The target is a DUF3575 domain-containing protein from Prevotellaceae.

Target sequence: MKKIFLILVMTLGVFVSRAQQISVNTDVTMLMMQIYNAGAEMTIGNRSTLGLSVLGTKNPYIKKDMKLVAIQPEYRYYFGGRPLYHHFVGLGLLAADYNFVQKGKRYDGYALGAGLTFGYVFALTNNLNVDLHAGFGLVRTSYTKTYLDGSAIYVNGTTRPTEAGFVGMRLIPTKIGVSLSYTLW

Starting binder: GLKEIKGFVEAMLKVVQAVLKEAKEDPDYDPNDIAVIWLEMPIEGFKRTIKVLEAEEAAEEAHN

Backbone model:
Amino acid sequence: MKKIFLILVMTLGVFVSRAQQISVNTDVTMLMMQIYNAGAEMTIGNRSTLGLSVLGTKNPYIKKDMKLVAIQPEYRYYFGGRPLYHHFVGLGLLAADYNFVQKGKRYDGYALGAGLTFGYVFALTNNLNVDLHAGFGLVRTSYTKTYLDGSAIYVNGTTRPTEAGFVGMRLIPTKIGVSLSYTLW
Amino acid sequence: GLKEIKGFVEAMLKVVQAVLKEAKEDPDYDPNDIAVIWLEMPIEGFKRTIKVLEAEEAAEEAHN
Repeated sequence: MKKIFLILVMTLGVFVSRAQQISVNTDVTMLMMQIYNAGAEMTIGNRSTLGLSVLGTKNPYIKKDMKLVAIQPEYRYYFGGRPLYHHFVGLGLLAADYNFVQKGKRYDGYALGAGLTFGYVFALTNNLNVDLHAGFGLVRTSYTKTYLDGSAIYVNGTTRPTEAGFVGMRLIPTKIGVSLSYTLW
Repeated sequence: GLKEIKGFVEAMLKVVQAVLKEAKEDPDYDPNDIAVIWLEMPIEGFKRTIKVLEAEEAAEEAHN
């Protein structure tokens, strides 16, 4: 019991004593389309970070009757000799849940994906950075489609109000934009 | 600076527009798929961002 507690305290002490940096960020290009988002990025090595972004929207600017929430964990490796500095490559995951109406049909579903992100980070001030990023990945979606206006015709001549749909792995942009990042540490 | 950020956003706008055009022409894509909406949204966000950056550039020139 006491030995386990001491090991945990010493492990936490070693982890804290490493010069760990934490930054928080928001993608301003997503904000411009009313997709509210926030993220954090933590150094986990001399050139590496681990980050998490969350985003959500309800009825974004040009699309009524839509909800979307997503999370995007990301590991980054920075080539410029230190984390949060200049060029990077990242490996990101995407998990999203969505509901929207399009052309008389309601789509309710989810998306899962993984991909690579590339970009560049530069300073505006001592603690404020600009993060330019473009990411592409393989994304799979699954949804339930509900016909709202009775326009659906089913194979056997029977109209059904709800059908399941599926889109296999597709290569699409997963994360493209410009973030402002503030280093807290 | 502002010019580099604007250049990046303009380049990414063109990339997303090209991907969207190809997606709409692909017979295997459902045109009502979330992926199409996912591509359409950043296009509007990038256009708005470019307008803000152009306004900031104009304000800096008027001040100087």

All structures and binding outcomes here are computed; none is measured.

## Variant 1: positions 8 and 38

The binder takes histidine in place of Phe8, which lies against target Leu132, His133 and Val178, and phenylalanine in place of Trp38, which touches target Leu68 and hydrogen-bonds to the Pro173 backbone. This binder is predicted to underperform the start badly. No reliable bound arrangement emerges, so contacts cannot explain the drop, though phenylalanine lacks tryptophan's hydrogen-bond donor. The start remains the working design.

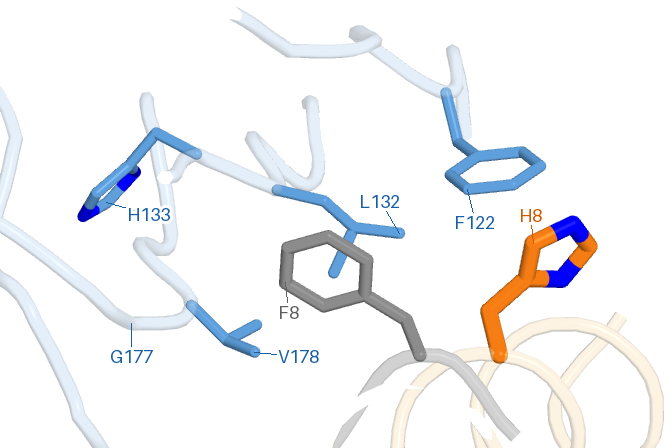
Histidine (orange) in place of Phe8 (gray), with target Leu132, His133 and Val178 (blue). Each close-up shows one of several predicted models, with close polar atoms joined by dashes; the discussion ignores those that don't recur across predictions.

## Variant 2: positions 48 and 49

Glutamate goes in place of Arg48 and valine in place of Thr49. The arginine meets target Met32 and Tyr61, hydrogen-bonding to the Met32 backbone; the threonine touches target Thr29. The variant is expected to bind far less avidly than the working design. Glu48 keeps only target Met32, while Val49 reaches both Thr29 and Met32. Losing the arginine's interactions or reversing its charge may be responsible, but the swaps are not separated.

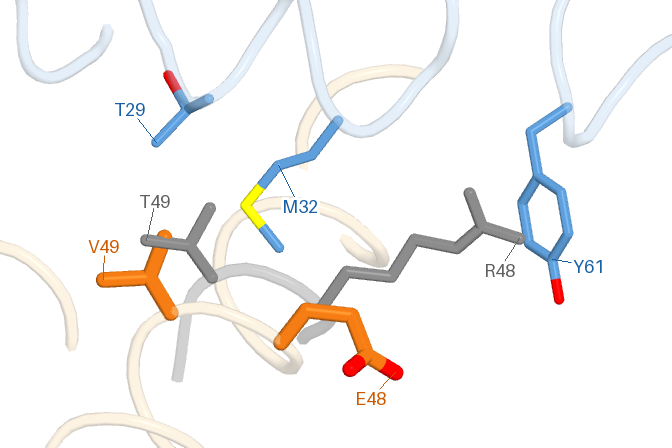
Glutamate and valine in place of Arg48 and Thr49, with target Thr29, Met32 and Tyr61.

## Variant 3: positions 29 and 46

Arginine in place of Tyr29 alters a loop contact with target Arg170, and asparagine in place of Phe46 removes a second-helix ring from target Thr29, Ile176 and Gly177. The pair is expected to weaken binding. Arg29 sits near the like-charged target Arg170, and Asn46 only grazes its patch, so both repulsion and poorer packing are plausible.

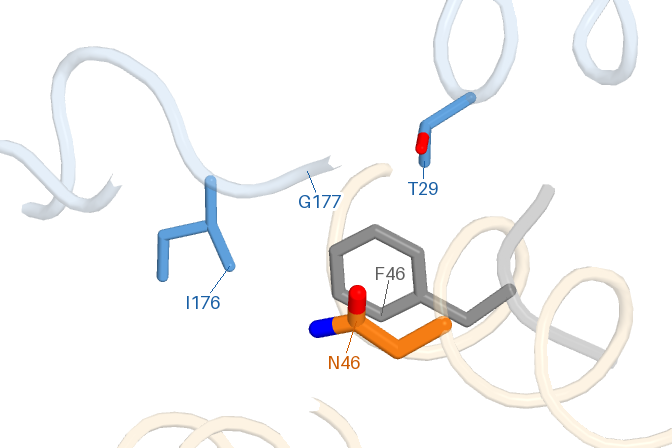
Asparagine in place of Phe46, with target Thr29, Ile176 and Gly177.

## Variant 4: positions 36 and 46

Here threonine stands in place of Val36, which has no consistent target partner, and leucine in place of Phe46, over target Thr29, Ile176 and Gly177. The modelled binder performs like the working design, which stays. Thr36 brushes target Arg170, and Leu46 holds target Ile176, suggesting that a smaller hydrophobic group suffices.

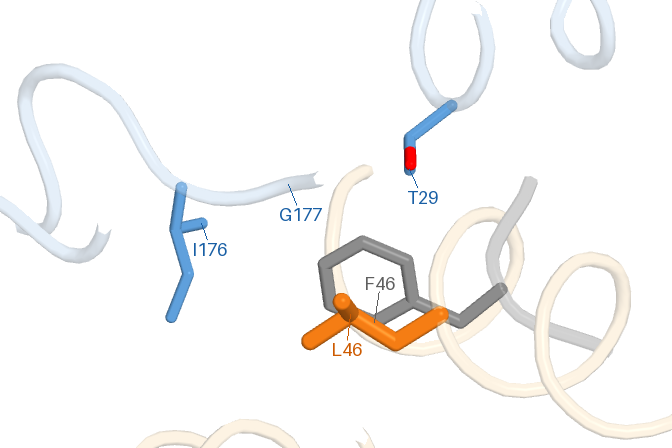
Leucine in place of Phe46, with target Thr29, Ile176 and Gly177.

## Variant 5: positions 41 and 48

Glutamate comes in place of Met41, which nestles among target Met33, Ile35, Pro60 and Met66, and valine in place of Arg48, beside target Met32 and Tyr61. This variant is predicted to bind much less avidly than the working design. Its placement is too uncertain to read contacts, but burying a carboxylate among such greasy residues would probably be costly.

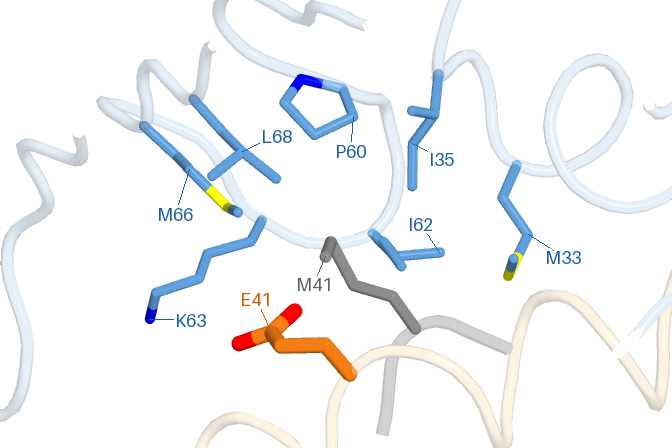
Glutamate in place of Met41, with target Met33, Ile35, Pro60 and Met66.

## Variant 6: positions 29 and 42

Next are methionine in place of Tyr29, against target Arg170, and glutamine in place of Pro42, which skims target Met33. These swaps are expected to improve binding greatly, and both enter the working design. Met29 retains the contact, and Gln42 lightly touches target Met33, Pro173 and Ile176. Binder Asp30 and Asn32 gain hydrogen bonds to target Tyr107, and Asp30 pairs with target Lys145, although binder Trp38 loses its hydrogen bond. Removing a mid-helix proline may let the second helix seat better, but that swap is not isolated.

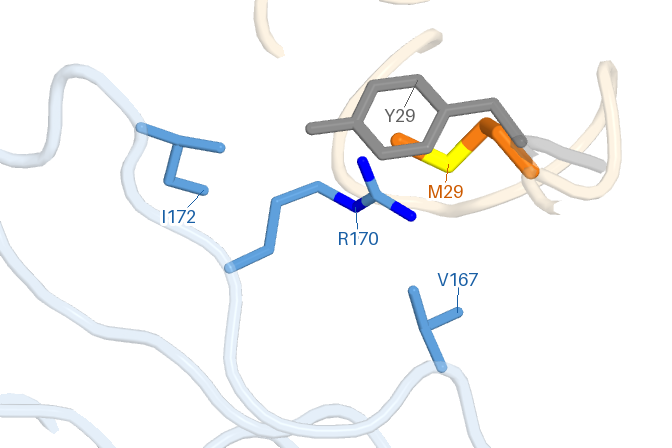
Methionine in place of Tyr29, with target Val167, Arg170 and Ile172.

## Variant 7: positions 29 and 56

Tyrosine returns in place of Met29, which touches target Arg170, alongside leucine in place of Glu56, which has no lasting target contact. The binder bearing both is predicted to outperform the working design and replaces it. Neither new residue steadily touches the target, so the effect seems indirect. Binder Asp33 gains a salt bridge to target Arg170, binder Asn32 hydrogen-bonds to target Gln102, and binder Trp38 recovers its bond to target Pro173. Methionine at 29 is evidently dispensable.

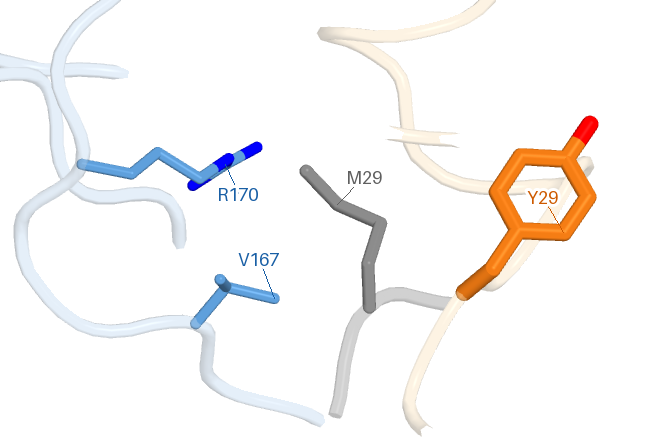
Tyrosine in place of Met29, with target Val167 and Arg170.

## Variant 8: positions 41 and 46

Leucine goes in place of both Met41, now against target Ile35, Pro60, Ile62 and Met66, and Phe46, against target Thr29 and Ile176. The variant is expected to bind about as well as the working design and is not kept. The leucines preserve all those contacts except Ile35, so hydrophobic bulk may matter more than exact shape.

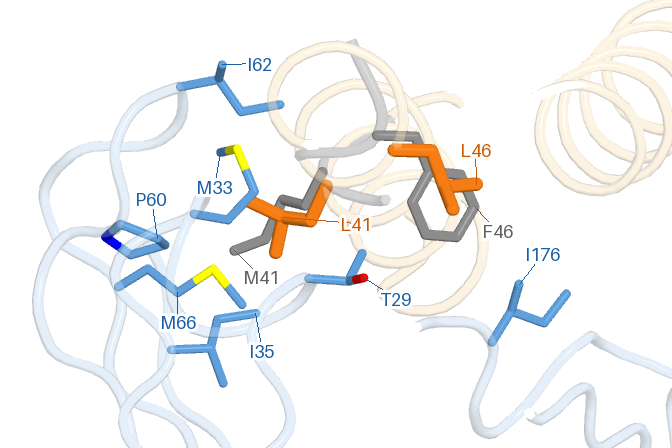
Leucines in place of Met41 and Phe46, with target Thr29, Pro60, Ile62, Met66 and Ile176.

## Variant 9: positions 34 and 37

Early in the second helix, tryptophan goes in place of Ile34, which contacts target Tyr98, Phe100 and Thr141, and alanine in place of Ile37, which contacts target Lys63, Met66 and Phe100. Together they are expected to weaken binding. Trp34 reaches additional hydrophobic residues, but Ala37 keeps only target Phe100, and binder Asn32 loses both hydrogen bonds. The large ring may displace the loop while alanine leaves a gap.

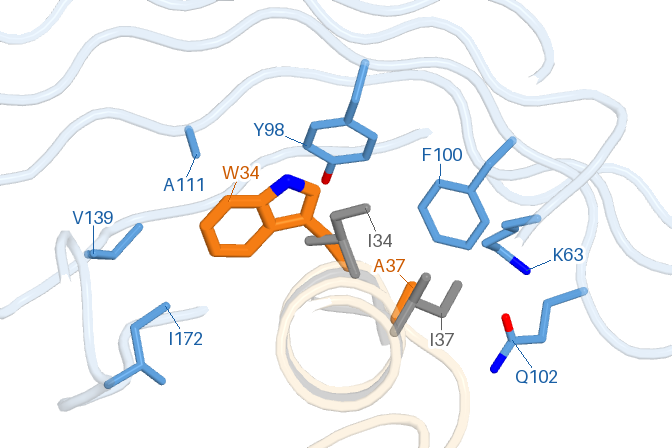
Tryptophan and alanine in place of Ile34 and Ile37, with target Lys63, Tyr98 and Phe100.

## Variant 10: positions 9 and 44

This variant has leucine in place of Val9, which scarcely reaches target Val178, and isoleucine in place of Glu44, against target Ile62. Its predicted performance matches the working design, which stands. Leu9 settles onto target Gly177 and Val178, and Ile44 keeps the same partner. The added hydrophobicity apparently brings no net benefit.

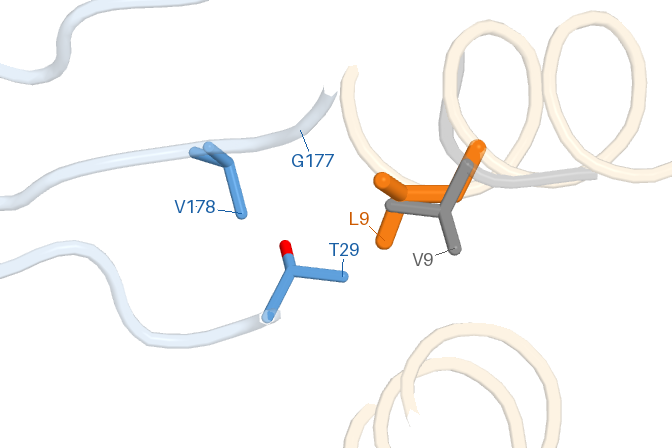
Leucine in place of Val9, with target Thr29, Gly177 and Val178.

## Variant 11: positions 8 and 46

Histidine in place of Phe8, on target Leu132, His133 and Val178, now accompanies leucine in place of Phe46, on target Thr29 and Ile176. The variant is predicted to bind about as well as the working design; neither swap is retained. His8 keeps just target Leu132, and Leu46 just target Thr29. Variant 1's drop may therefore reflect its Trp38 swap or its different background.

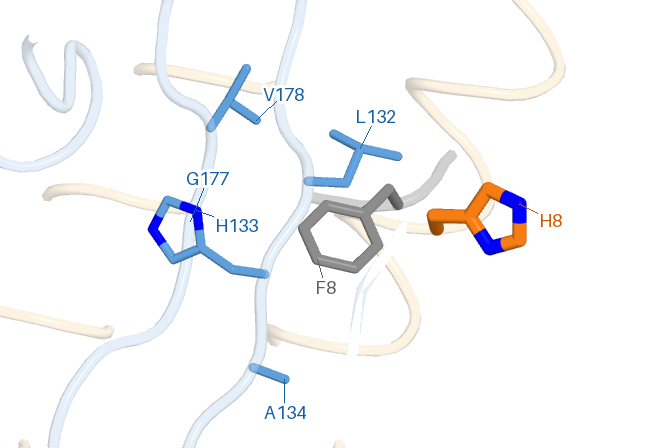
Histidine in place of Phe8, with target Leu132, His133 and Val178.

## Variant 12: positions 46 and 48

Methionine stands in place of Phe46, beside target Thr29 and Ile176, and isoleucine in place of Arg48, which lies along target Met32 and Tyr61 and now hydrogen-bonds to the latter. The swaps are expected to leave binding much as it is, and are set aside. Met46 makes only glancing contact, while Ile48 touches both partners without the bond. Position 48 thus seems not to need a positive charge.

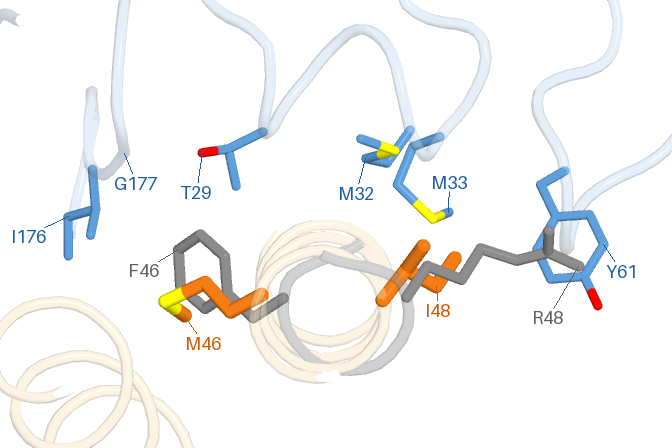
Methionine and isoleucine in place of Phe46 and Arg48, with target Thr29, Met32, Tyr61 and Ile176.

## Variant 13: positions 41 and 45

Glutamine goes in place of Met41, amid target Ile35, Pro60, Ile62 and Met66, and leucine in place of Gly45, which grazes target Thr29, Met32 and Met33. The modelled binder falls far short of the working design. Gln41 meets only target Met33 and Ile62, Leu45 rests on target Thr29 and Met33, and binder Trp38 loses its hydrogen bond. An amide may suit the hydrophobic patch poorly, or leucine may wedge the helix away.

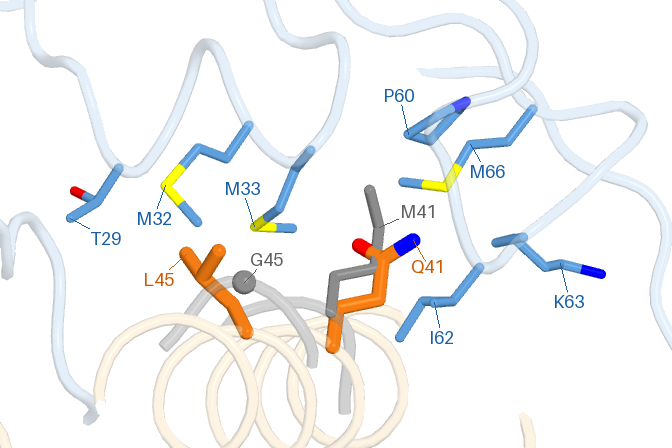
Glutamine and leucine in place of Met41 and Gly45, with target Thr29, Met33, Ile62 and Met66.

## Variant 14: positions 5 and 9

The first helix takes alanine in place of Ile5, which contacts target Phe122, Val130 and Val178, and phenylalanine in place of Val9, barely within reach of target Val178. This variant is expected to bind far less avidly than the working design. Ala5 has no stable contact, while Phe9 meets target Thr29, Gly177 and Val178. The ring may crowd the helix, or simply fail to replace the lost anchor.

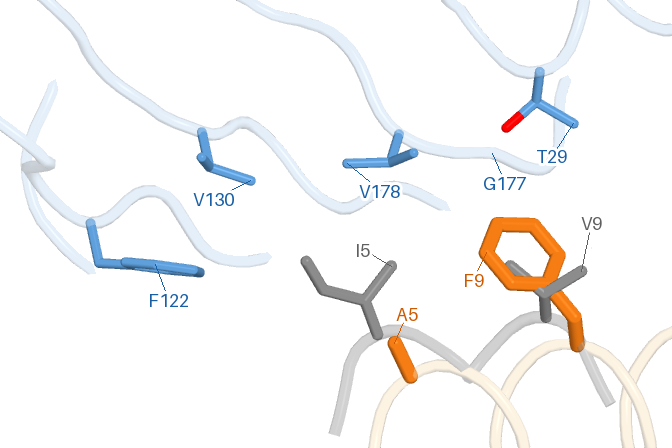
Alanine and phenylalanine in place of Ile5 and Val9, with target Phe122, Val130 and Val178.

## Variant 15: positions 39 and 48

Tyrosine comes in place of Leu39, on target Pro173, and asparagine in place of Arg48, on target Met32 and Tyr61. The pair is expected to leave binding essentially unchanged, so the working design stays. Tyr39 adds target Ile172, and Asn48 hydrogen-bonds to target Tyr61 and the Met32 backbone, plausibly covering for the arginine.

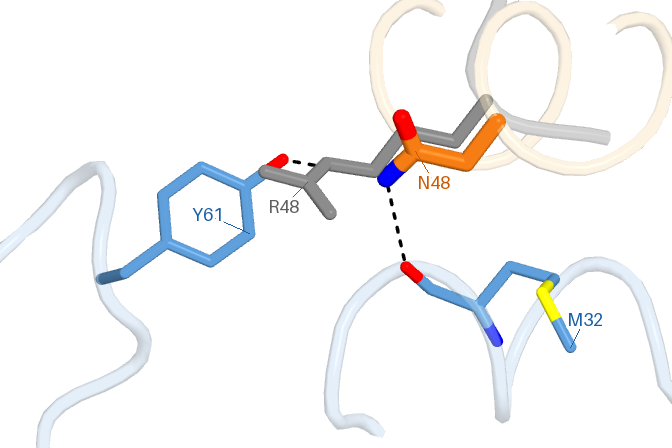
Asparagine in place of Arg48, with target Met32 and Tyr61.

## Variant 16: positions 38 and 41

Phenylalanine goes in place of Trp38, which touches target Ile35 and bonds to the Pro173 backbone, and valine in place of Met41, among target Ile35, Pro60, Ile62 and Met66. This binder is predicted to underperform the working design. Phe38 keeps its packing but cannot make the bond, and Val41 reaches only target Met33 and Ile62. Either loss could matter.

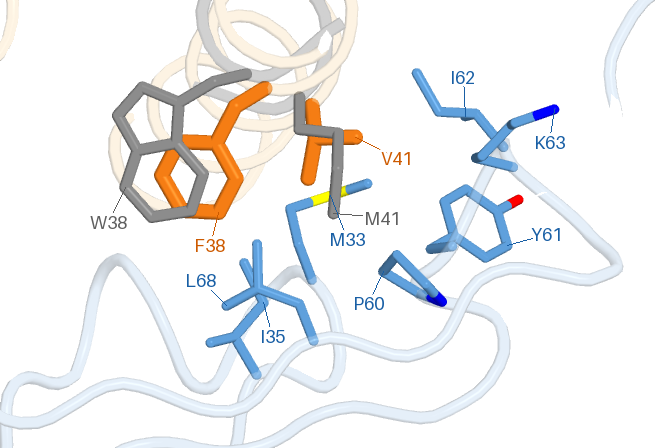
Phenylalanine and valine in place of Trp38 and Met41, with target Met33, Ile35, Pro60 and Ile62.

## Variant 17: positions 34 and 46

Tyrosine stands in place of Ile34, against target Tyr98, Phe100 and Thr141, and glutamine in place of Phe46, against target Thr29 and Ile176. The variant is expected to bind less avidly than the working design. Tyr34 trades target Tyr98 for Val139 and Val167, Gln46 hardly engages, and binder Asn32 loses both hydrogen bonds. As in variant 9, a ring at 34 may disturb the loop, though the polar residue at 46 could also contribute.

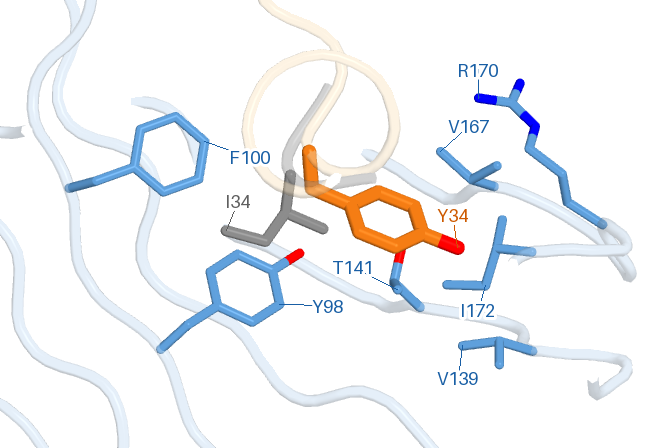
Tyrosine in place of Ile34, with target Tyr98, Phe100, Val139 and Thr141.

## What the predictions favor

The best design is variant 7, predicted to bind far better than the start, with a confidently modelled interface. It carries glutamine in place of Pro42 and leucine in place of Glu56.

Final binder: GLKEIKGFVEAMLKVVQAVLKEAKEDPDYDPNDIAVIWLEMQIEGFKRTIKVLEALEAAEEAHN

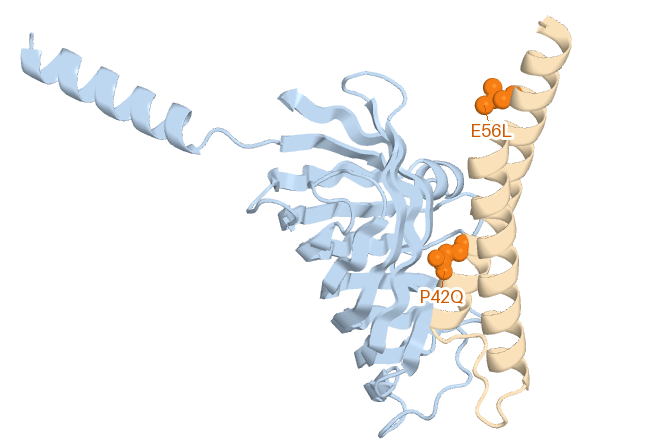
The final complex, with the target pale blue, the binder pale orange, and binder Gln42 and Leu56 as orange spheres.

The predictions favor two helices presenting hydrophobic side chains of suitable size: Ile5 on target Phe122, Val130 and Val178; Ile34 and Ile37 around target Phe100; and methionine or leucine at 41 against target Pro60, Ile62 and Met66. They also favor polar links from binder Trp38 to the target Pro173 backbone, binder Asn32 to target Gln102 and Tyr107, and binder Asp33 to target Arg170. Binder position 46 accepts phenylalanine, leucine or methionine, 48 accepts arginine, isoleucine or asparagine, and glutamine appears preferable to proline at 42.

Because swaps come in pairs, individual blame is uncertain. Still, the predictions disfavor binders with polar or short residues at 41, amides at 46, glutamate at 48, arginine at 29, phenylalanine at 38, alanine at 5 or 37, aromatic rings at 9 or 34, or bulk at 45.